The starting design is a 75-residue minibinder set against a chalcone isomerase domain-containing protein from Pseudomonadota. Its first and third helices and a connecting loop face the target. All structures and effects described here come from a structure prediction model, and real binding may differ.

Target sequence: MRFLVLTLSLLAGAPALAMSQTVQQELSNPAKVGQGKFTYYFWDVYNATLYAPEGQWKKNGPFALKLEYLRDFEGKEIAQRSIEEMEKQGAKDKEQLSVWREEMASIFPDVKDGDALTGVVTSEGNTRFFYNESLIGEIKDEAFTQRFFDIWLAENTSEPELREKLLGETD

Starting binder: QKYRGVSDPNLSREKRRELKAAIAEEMLAFVYSSGTPQEARRKVDELARENEIPGMDMISDKDFAEAYYKKKAQQ

In silico complex, binder last:
Amino acid sequence: MRFLVLTLSLLAGAPALAMSQTVQQELSNPAKVGQGKFTYYFWDVYNATLYAPEGQWKKNGPFALKLEYLRDFEGKEIAQRSIEEMEKQGAKDKEQLSVWREEMASIFPDVKDGDALTGVVTSEGNTRFFYNESLIGEIKDEAFTQRFFDIWLAENTSEPELREKLLGETD
Amino acid sequence: QKYRGVSDPNLSREKRRELKAAIAEEMLAFVYSSGTPQEARRKVDELARENEIPGMDMISDKDFAEAYYKKKAQQ
Repeated sequence: MRFLVLTLSLLAGAPALAMSQTVQQELSNPAKVGQGKFTYYFWDVYNATLYAPEGQWKKNGPFALKLEYLRDFEGKEIAQRSIEEMEKQGAKDKEQLSVWREEMASIFPDVKDGDALTGVVTSEGNTRFFYNESLIGEIKDEAFTQRFFDIWLAENTSEPELREKLLGETD
Repeated sequence: QKYRGVSDPNLSREKRRELKAAIAEEMLAFVYSSGTPQEARRKVDELARENEIPGMDMISDKDFAEAYYKKKAQQ
């Protein structure tokens, strides 16, 4: 019989601190830029981690943002909330926002506590989405990519303390 | 009154952060002072209604109770 008891590789590879296979496959020489928790009042919503080549974030990518959910959400809720944050940041084209909402709603699964959604910005300016290490969709739209990751990473984010943690500017 | 306007899109970033933190502290005070998650939920819902705080309808009783017990364990 195997020596599975002697290997602790599952424990070493499972924690949120370990870099996921998706990030390693999607980015060249990736390293963590920063991480933080998003809390809505007293509800913990997700842990967020930003990864980039050499740990050096550039606004136009490539990079990856991994959200590890701490509670359940419907995929349609995630899509709708994303649109609302884009609107707060000045997005006004209702037809474009409607298209983006429908694209995200078709891609995003319902998530449970412990699930991860990872968004990856490609060198072409596209967004690839992963659910627990599985590619679930891609949006090939540079305007979407900029608006979507601006939710967390633009200076006008609704959560400036989370942005600072994701960019490695505080701890 | 006290937290009025937390959902106002024109609120400054700093003021919104301050209001959100104060709201979170009061909700936690209800959690810590309540003997059941149902008692805490009623107080949180009343605070939210009085101050037009959005999003409470998306928090199930199960989600609330789980958060309640998690926070009690951290107390």

The binder gathers mostly nonpolar side chains around an aromatic stretch of the target, Y40, Y41, F42 and W43. Salt bridges flank this patch: binder R17 and K20 pair with target E161 and E159, and binder D63 pairs with target R71. Each variant makes one swap in the template, the best design so far.

## Variant 1: position 17

When R changes to T at position 17, predicted binding stays put. On the first helix, threonine still touches target E161 but cannot form arginine's salt bridge, and binder M27 loses contact with target W43. The bridge appears dispensable in this setting. The template is unchanged.

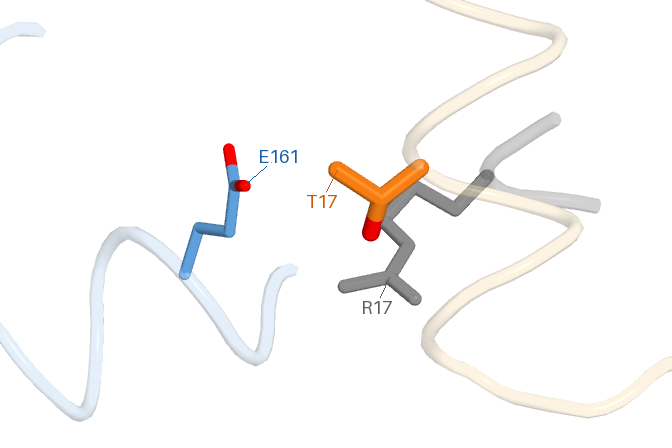
R to T at position 17, with the old side chain gray, the new one orange and target E161 blue. Only one of the repeated predictions is pictured each time, with dashes for its possible hydrogen bonds; the text goes by what most predictions agree on, which may be fewer bonds.

## Variant 2: position 13

The predicted affinity of the variant with R to D at position 13 comes out about even with the template. This first-helix site gives up its contact with target P160. Elsewhere, binder K20 loses its salt bridge while binder K70 gains one to target D113, possibly compensating. The swap is not kept.

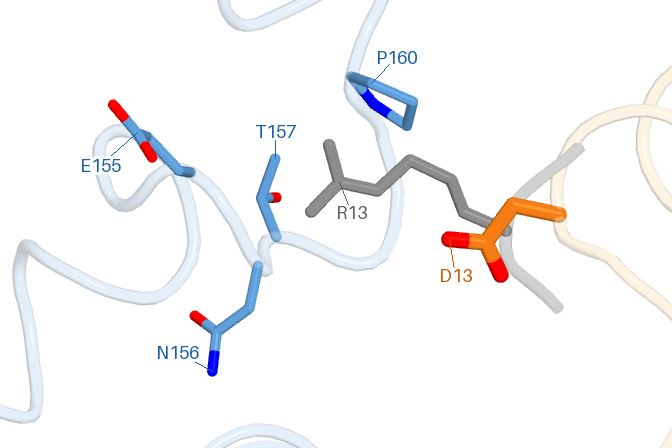
R to D at position 13, with target E155, N156, T157 and P160.

## Variant 3: position 59

With I to V at position 59, modelled binding is about equal to the template's. Both side chains reach from the loop to target W43, so the smaller one seems sufficient for that contact. Isoleucine stays.

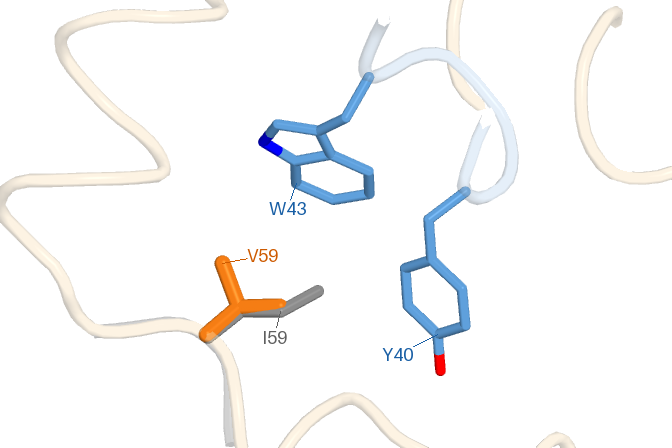
I to V at position 59 near target Y40 and W43, with the old binder overlaid on the new pose.

## Variant 4: position 59

The expected consequence of I to M at position 59 is preserved binding. Methionine also rests against target W43, while some third-helix contacts rearrange. The site seems to accept nonpolar side chains of several shapes, and the template stands.

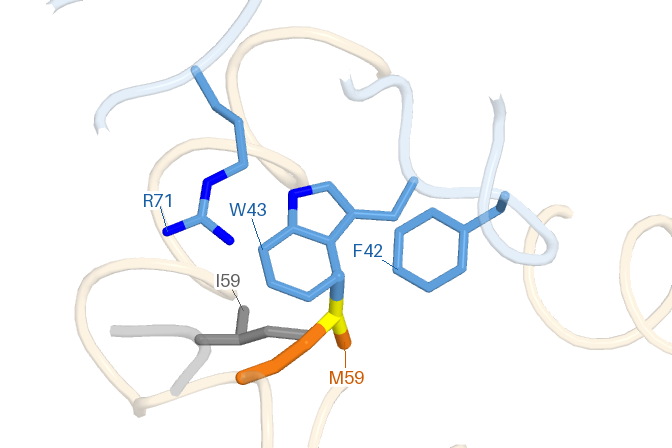
I to M at position 59, with target F42, W43 and R71.

## Variant 5: position 64

Introducing F to H at position 64 increases predicted affinity. On the third helix, phenylalanine lies against target F42 and W43. Histidine keeps the F42 contact and hydrogen-bonds to W43, while binder V44 and M58 gain contacts with target W43 and Y40, respectively. A smaller, polar ring may suit this spot. The variant becomes the template.

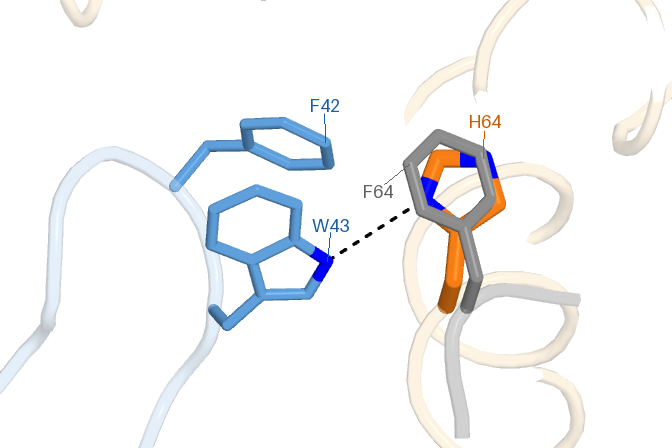
F to H at position 64, with target F42 and W43.

## Variant 6: position 20

When K changes to V at position 20, predicted binding drops sharply, and the binder cannot be placed reliably. In the template, this first-helix lysine lies along target Y41 and pairs with target E159. Short, uncharged valine probably serves neither role.

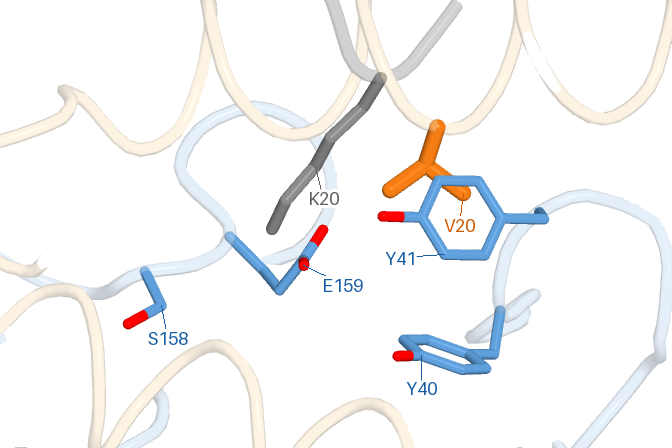
K to V at position 20, overlaid on the earlier pose, with target Y40, Y41, S158 and E159.

## Variant 7: position 55

The computed affinity of the variant with G to I at position 55 comes out far behind the template, with no dependable pose. Glycine only grazes target Y40, so lost contact explains little. The loop may need glycine's backbone freedom, or may lack room for a branched side chain.

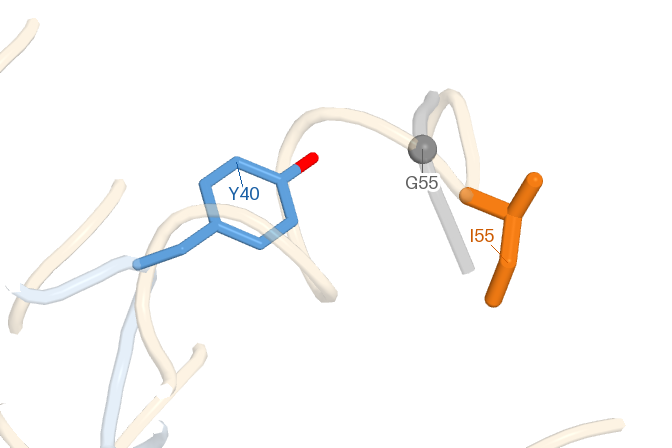
G to I at position 55, overlaid on the earlier pose, with target Y40.

## Variant 8: position 17

With R to F at position 17, predicted binding is much weaker than the template's, and the binder's placement becomes uncertain. Phenylalanine cannot pair with target E161, but neither could the tolerated threonine. A bulky ring beside a carboxylate may be the problem, or this template may depend more on the bridge.

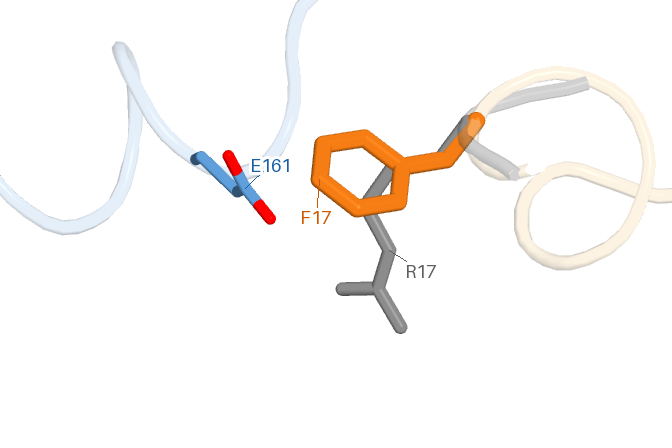
R to F at position 17, overlaid on the earlier pose, with target E161.

## Variant 9: position 24

The expected consequence of A to P at position 24 is greatly weakened binding, and no trustworthy pose emerges. Alanine sits within the first helix against target Y41. Proline lacks the backbone hydrogen that a helix needs and probably distorts this binding surface.

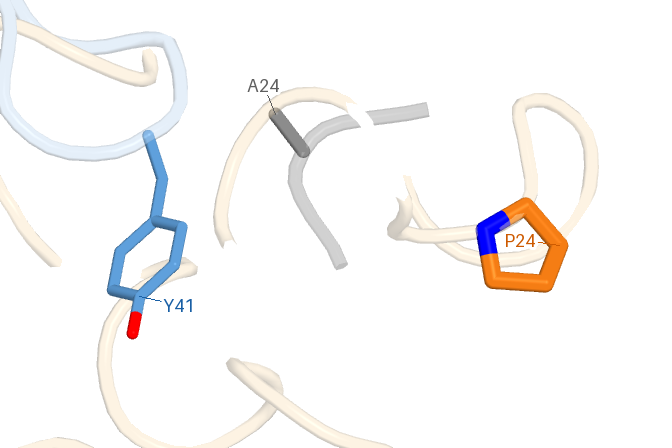
A to P at position 24, overlaid on the earlier pose, with target Y41.

## Variant 10: position 70

Introducing K to L at position 70 greatly increases predicted affinity. The template's third-helix lysine forms a salt bridge with target D44, whereas leucine makes no lasting contact. The benefit may be indirect: binder M56 and D63 gain backbone hydrogen bonds to target Y40 and W43, respectively, and binder I59 meets Y40. Some contacts lapse, including the hydrogen bond from binder H64, and binder R17 retains only its salt bridge to target E161. This variant becomes the template.

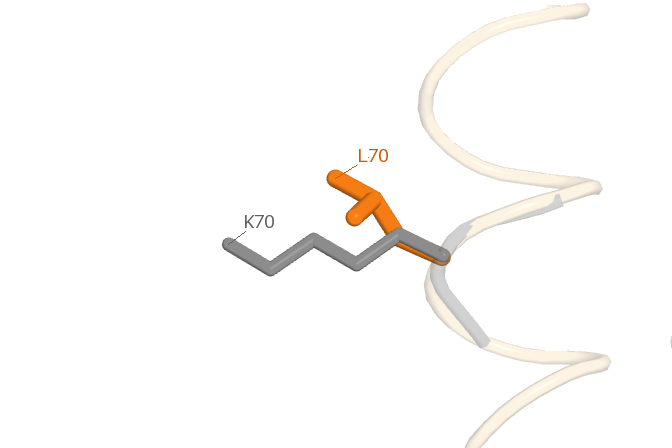
K to L at position 70, with the old binder overlaid on the new pose and no target residue near enough to draw.

## Variant 11: position 16

When R changes to Q at position 16, predicted binding goes down. This first-helix arginine only brushes target S158, and glutamine holds no contact. Binder R13 also loses a salt bridge it now makes to target E161, suggesting that positive charge helps near this acidic patch.

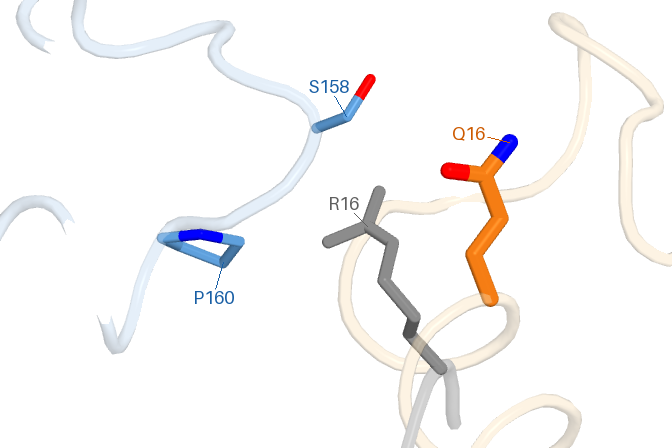
R to Q at position 16, with target S158 and P160.

## Variant 12: position 23

The modelled affinity of the variant with I to S at position 23 comes out behind the template. Isoleucine leans on target Y41, and small, polar serine does not. The pose shifts, bringing binder E25 and L28 onto Y41 and breaking the salt bridges of binder R13 and R17. Isoleucine apparently helps position the first helix.

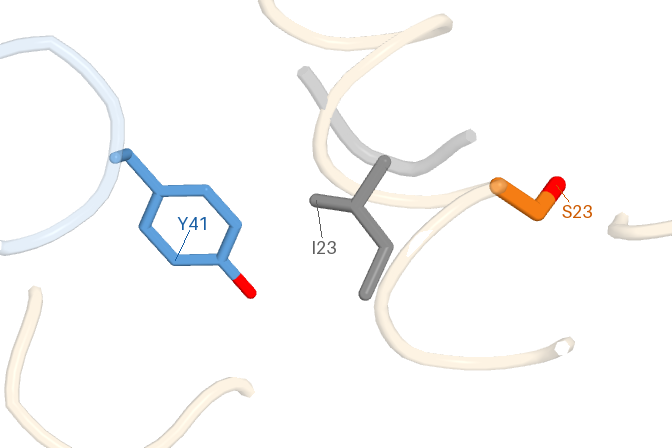
I to S at position 23, with target Y41.

## Variant 13: position 17

With R to T at position 17, now on the current template, predicted binding is much weaker. Threonine scarcely reaches target E161, binder R13 loses its bridges to target E161 and E164, and binder M58 leaves target F73. The same swap is neutral in the starting design, so R17 seems to have become part of a wider charged network.

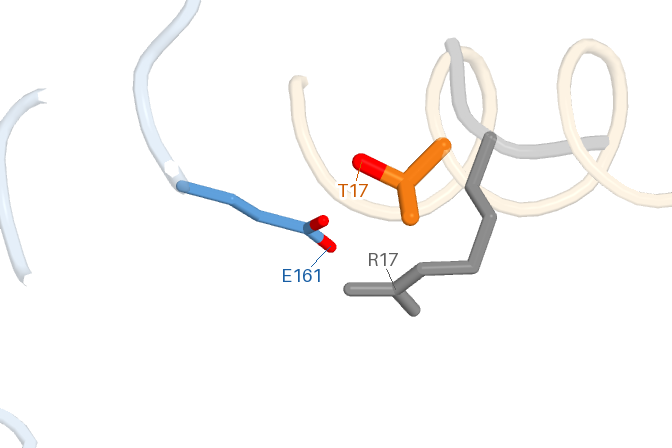
R to T at position 17, with target E161.

## Variant 14: position 64

The expected consequence of H to F at position 64, restoring the original residue, is weakened binding. Both rings touch target W43, and binder M58 gains a contact with target F38. Histidine's hydrogen bond is already absent from this template, so the contacts do not explain its advantage.

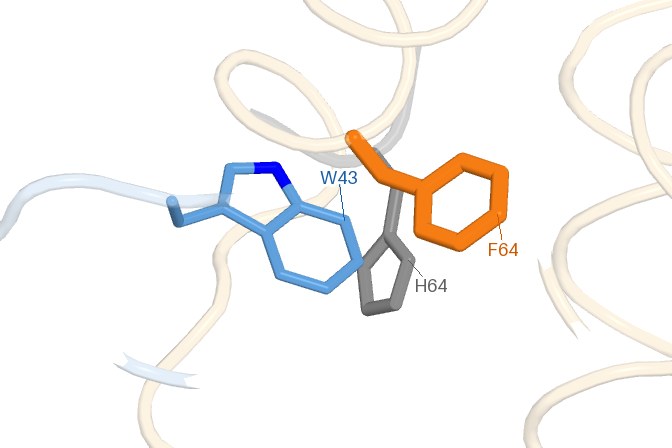
H to F at position 64, with target W43.

## Variant 15: position 57

Introducing D to H at position 57 increases predicted affinity. The loop aspartate skims target E77, and histidine has no persistent partner. No new contact accounts for the gain, though removing a negative charge near a glutamate may relieve repulsion. The variant becomes the template.

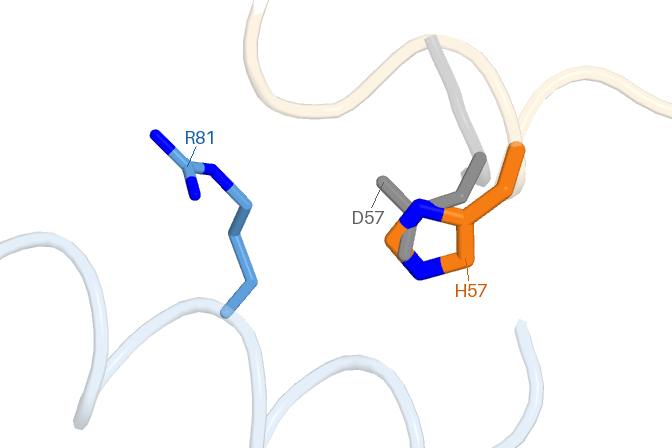
D to H at position 57, with target R81.

## Variant 16: position 24

When A changes to N at position 24, predicted binding stays about level. Alanine now makes only glancing contact with target Y41 and F42, while asparagine settles against both. The cost of burying a polar amide may offset the closer fit. Alanine stays.

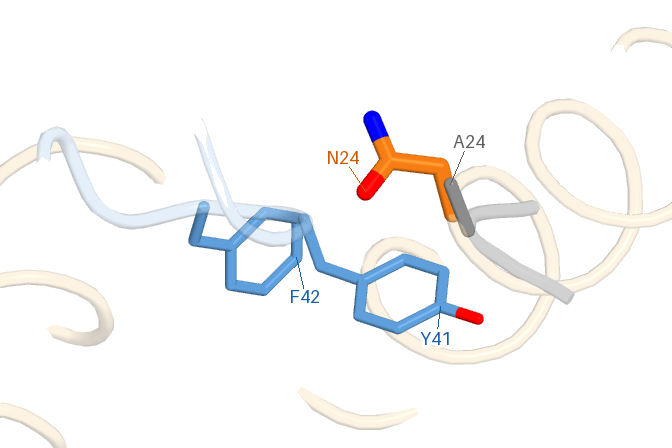
A to N at position 24, with target Y41 and F42.

## Variant 17: position 63

The computed affinity of the variant with D to N at position 63 comes out far behind the template. On the third helix, aspartate makes a salt bridge to target R71 and a backbone hydrogen bond to target W43. Asparagine loses both, though it still touches R71 and bonds to the backbone of target D72. Since the two residues are similar in shape, charge is the likely difference.

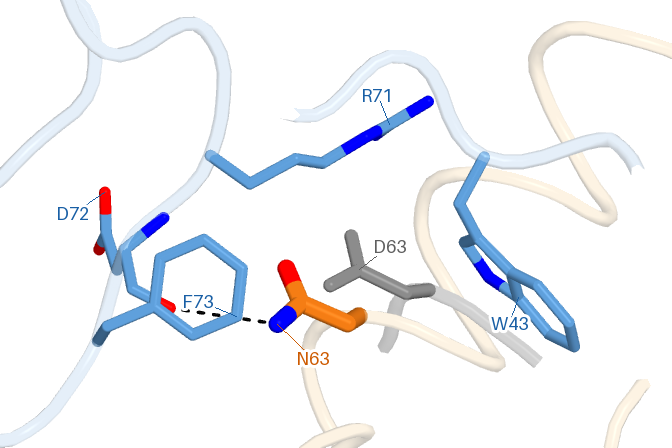
D to N at position 63, with target W43, R71, D72 and F73.

## Variant 18: position 63

With D to P at position 63, predicted binding is much weaker than the template's. Proline keeps none of aspartate's contacts, binder E66 loses its bridge to target R71, and binder M56 loses its hydrogen bond to target Y40. Helix strain probably compounds the missing charge.

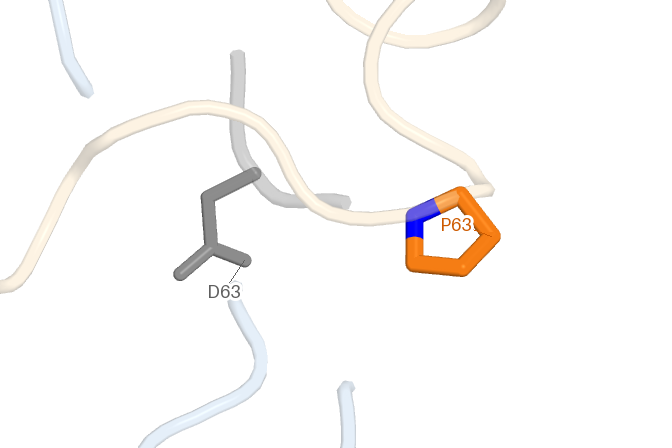
D to P at position 63, with the old binder overlaid on the new pose and no target residue near enough to draw.

## The final design and what the target wants

The best design is variant 15, which carries F to H at position 64, K to L at position 70 and D to H at position 57. Its interface is modelled with confidence, and it is predicted to bind far better than the start.

Final binder: QKYRGVSDPNLSREKRRELKAAIAEEMLAFVYSSGTPQEARRKVDELARENEIPGMHMISDKDHAEAYYLKKAQQ

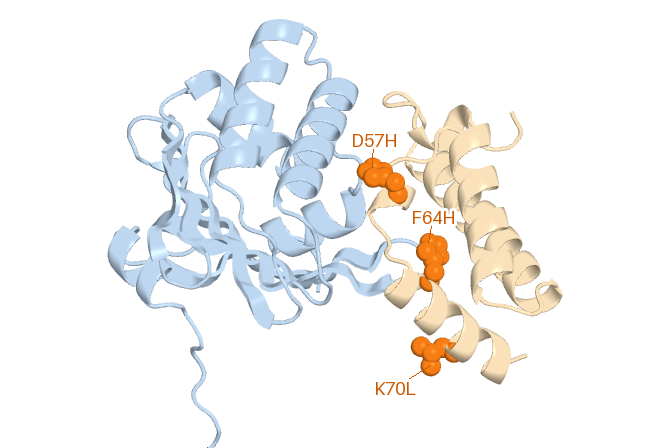
The final complex, with the target pale blue, the binder pale orange and the changed side chains as orange spheres.

The predictions favor a largely nonpolar cradle for target Y40 through W43, built from binder I23, M27, L28, I53, M56, I59 and A67 and secured by backbone hydrogen bonds from binder P54, M56 and D63. Position 23 prefers isoleucine to serine, position 64 prefers histidine to phenylalanine, and position 59 accepts several nonpolar shapes, at least in the starting design.

Around this core, they favor complementary charge: basic residues at binder positions 13, 16, 17 and 20 near target E159, E161 and E164, and aspartate at position 63 facing target R71. Yet charge does not help everywhere, since leucine at 70 and histidine at 57 outperform the original charged residues without steadily touching the target.

The predictions argue against proline at helical positions 24 and 63, bulk in place of binder G55, and removing the charge of binder R16, K20 or D63. The same holds for binder R17 in the later templates, so a swap tolerated in one design needs checking again in the next.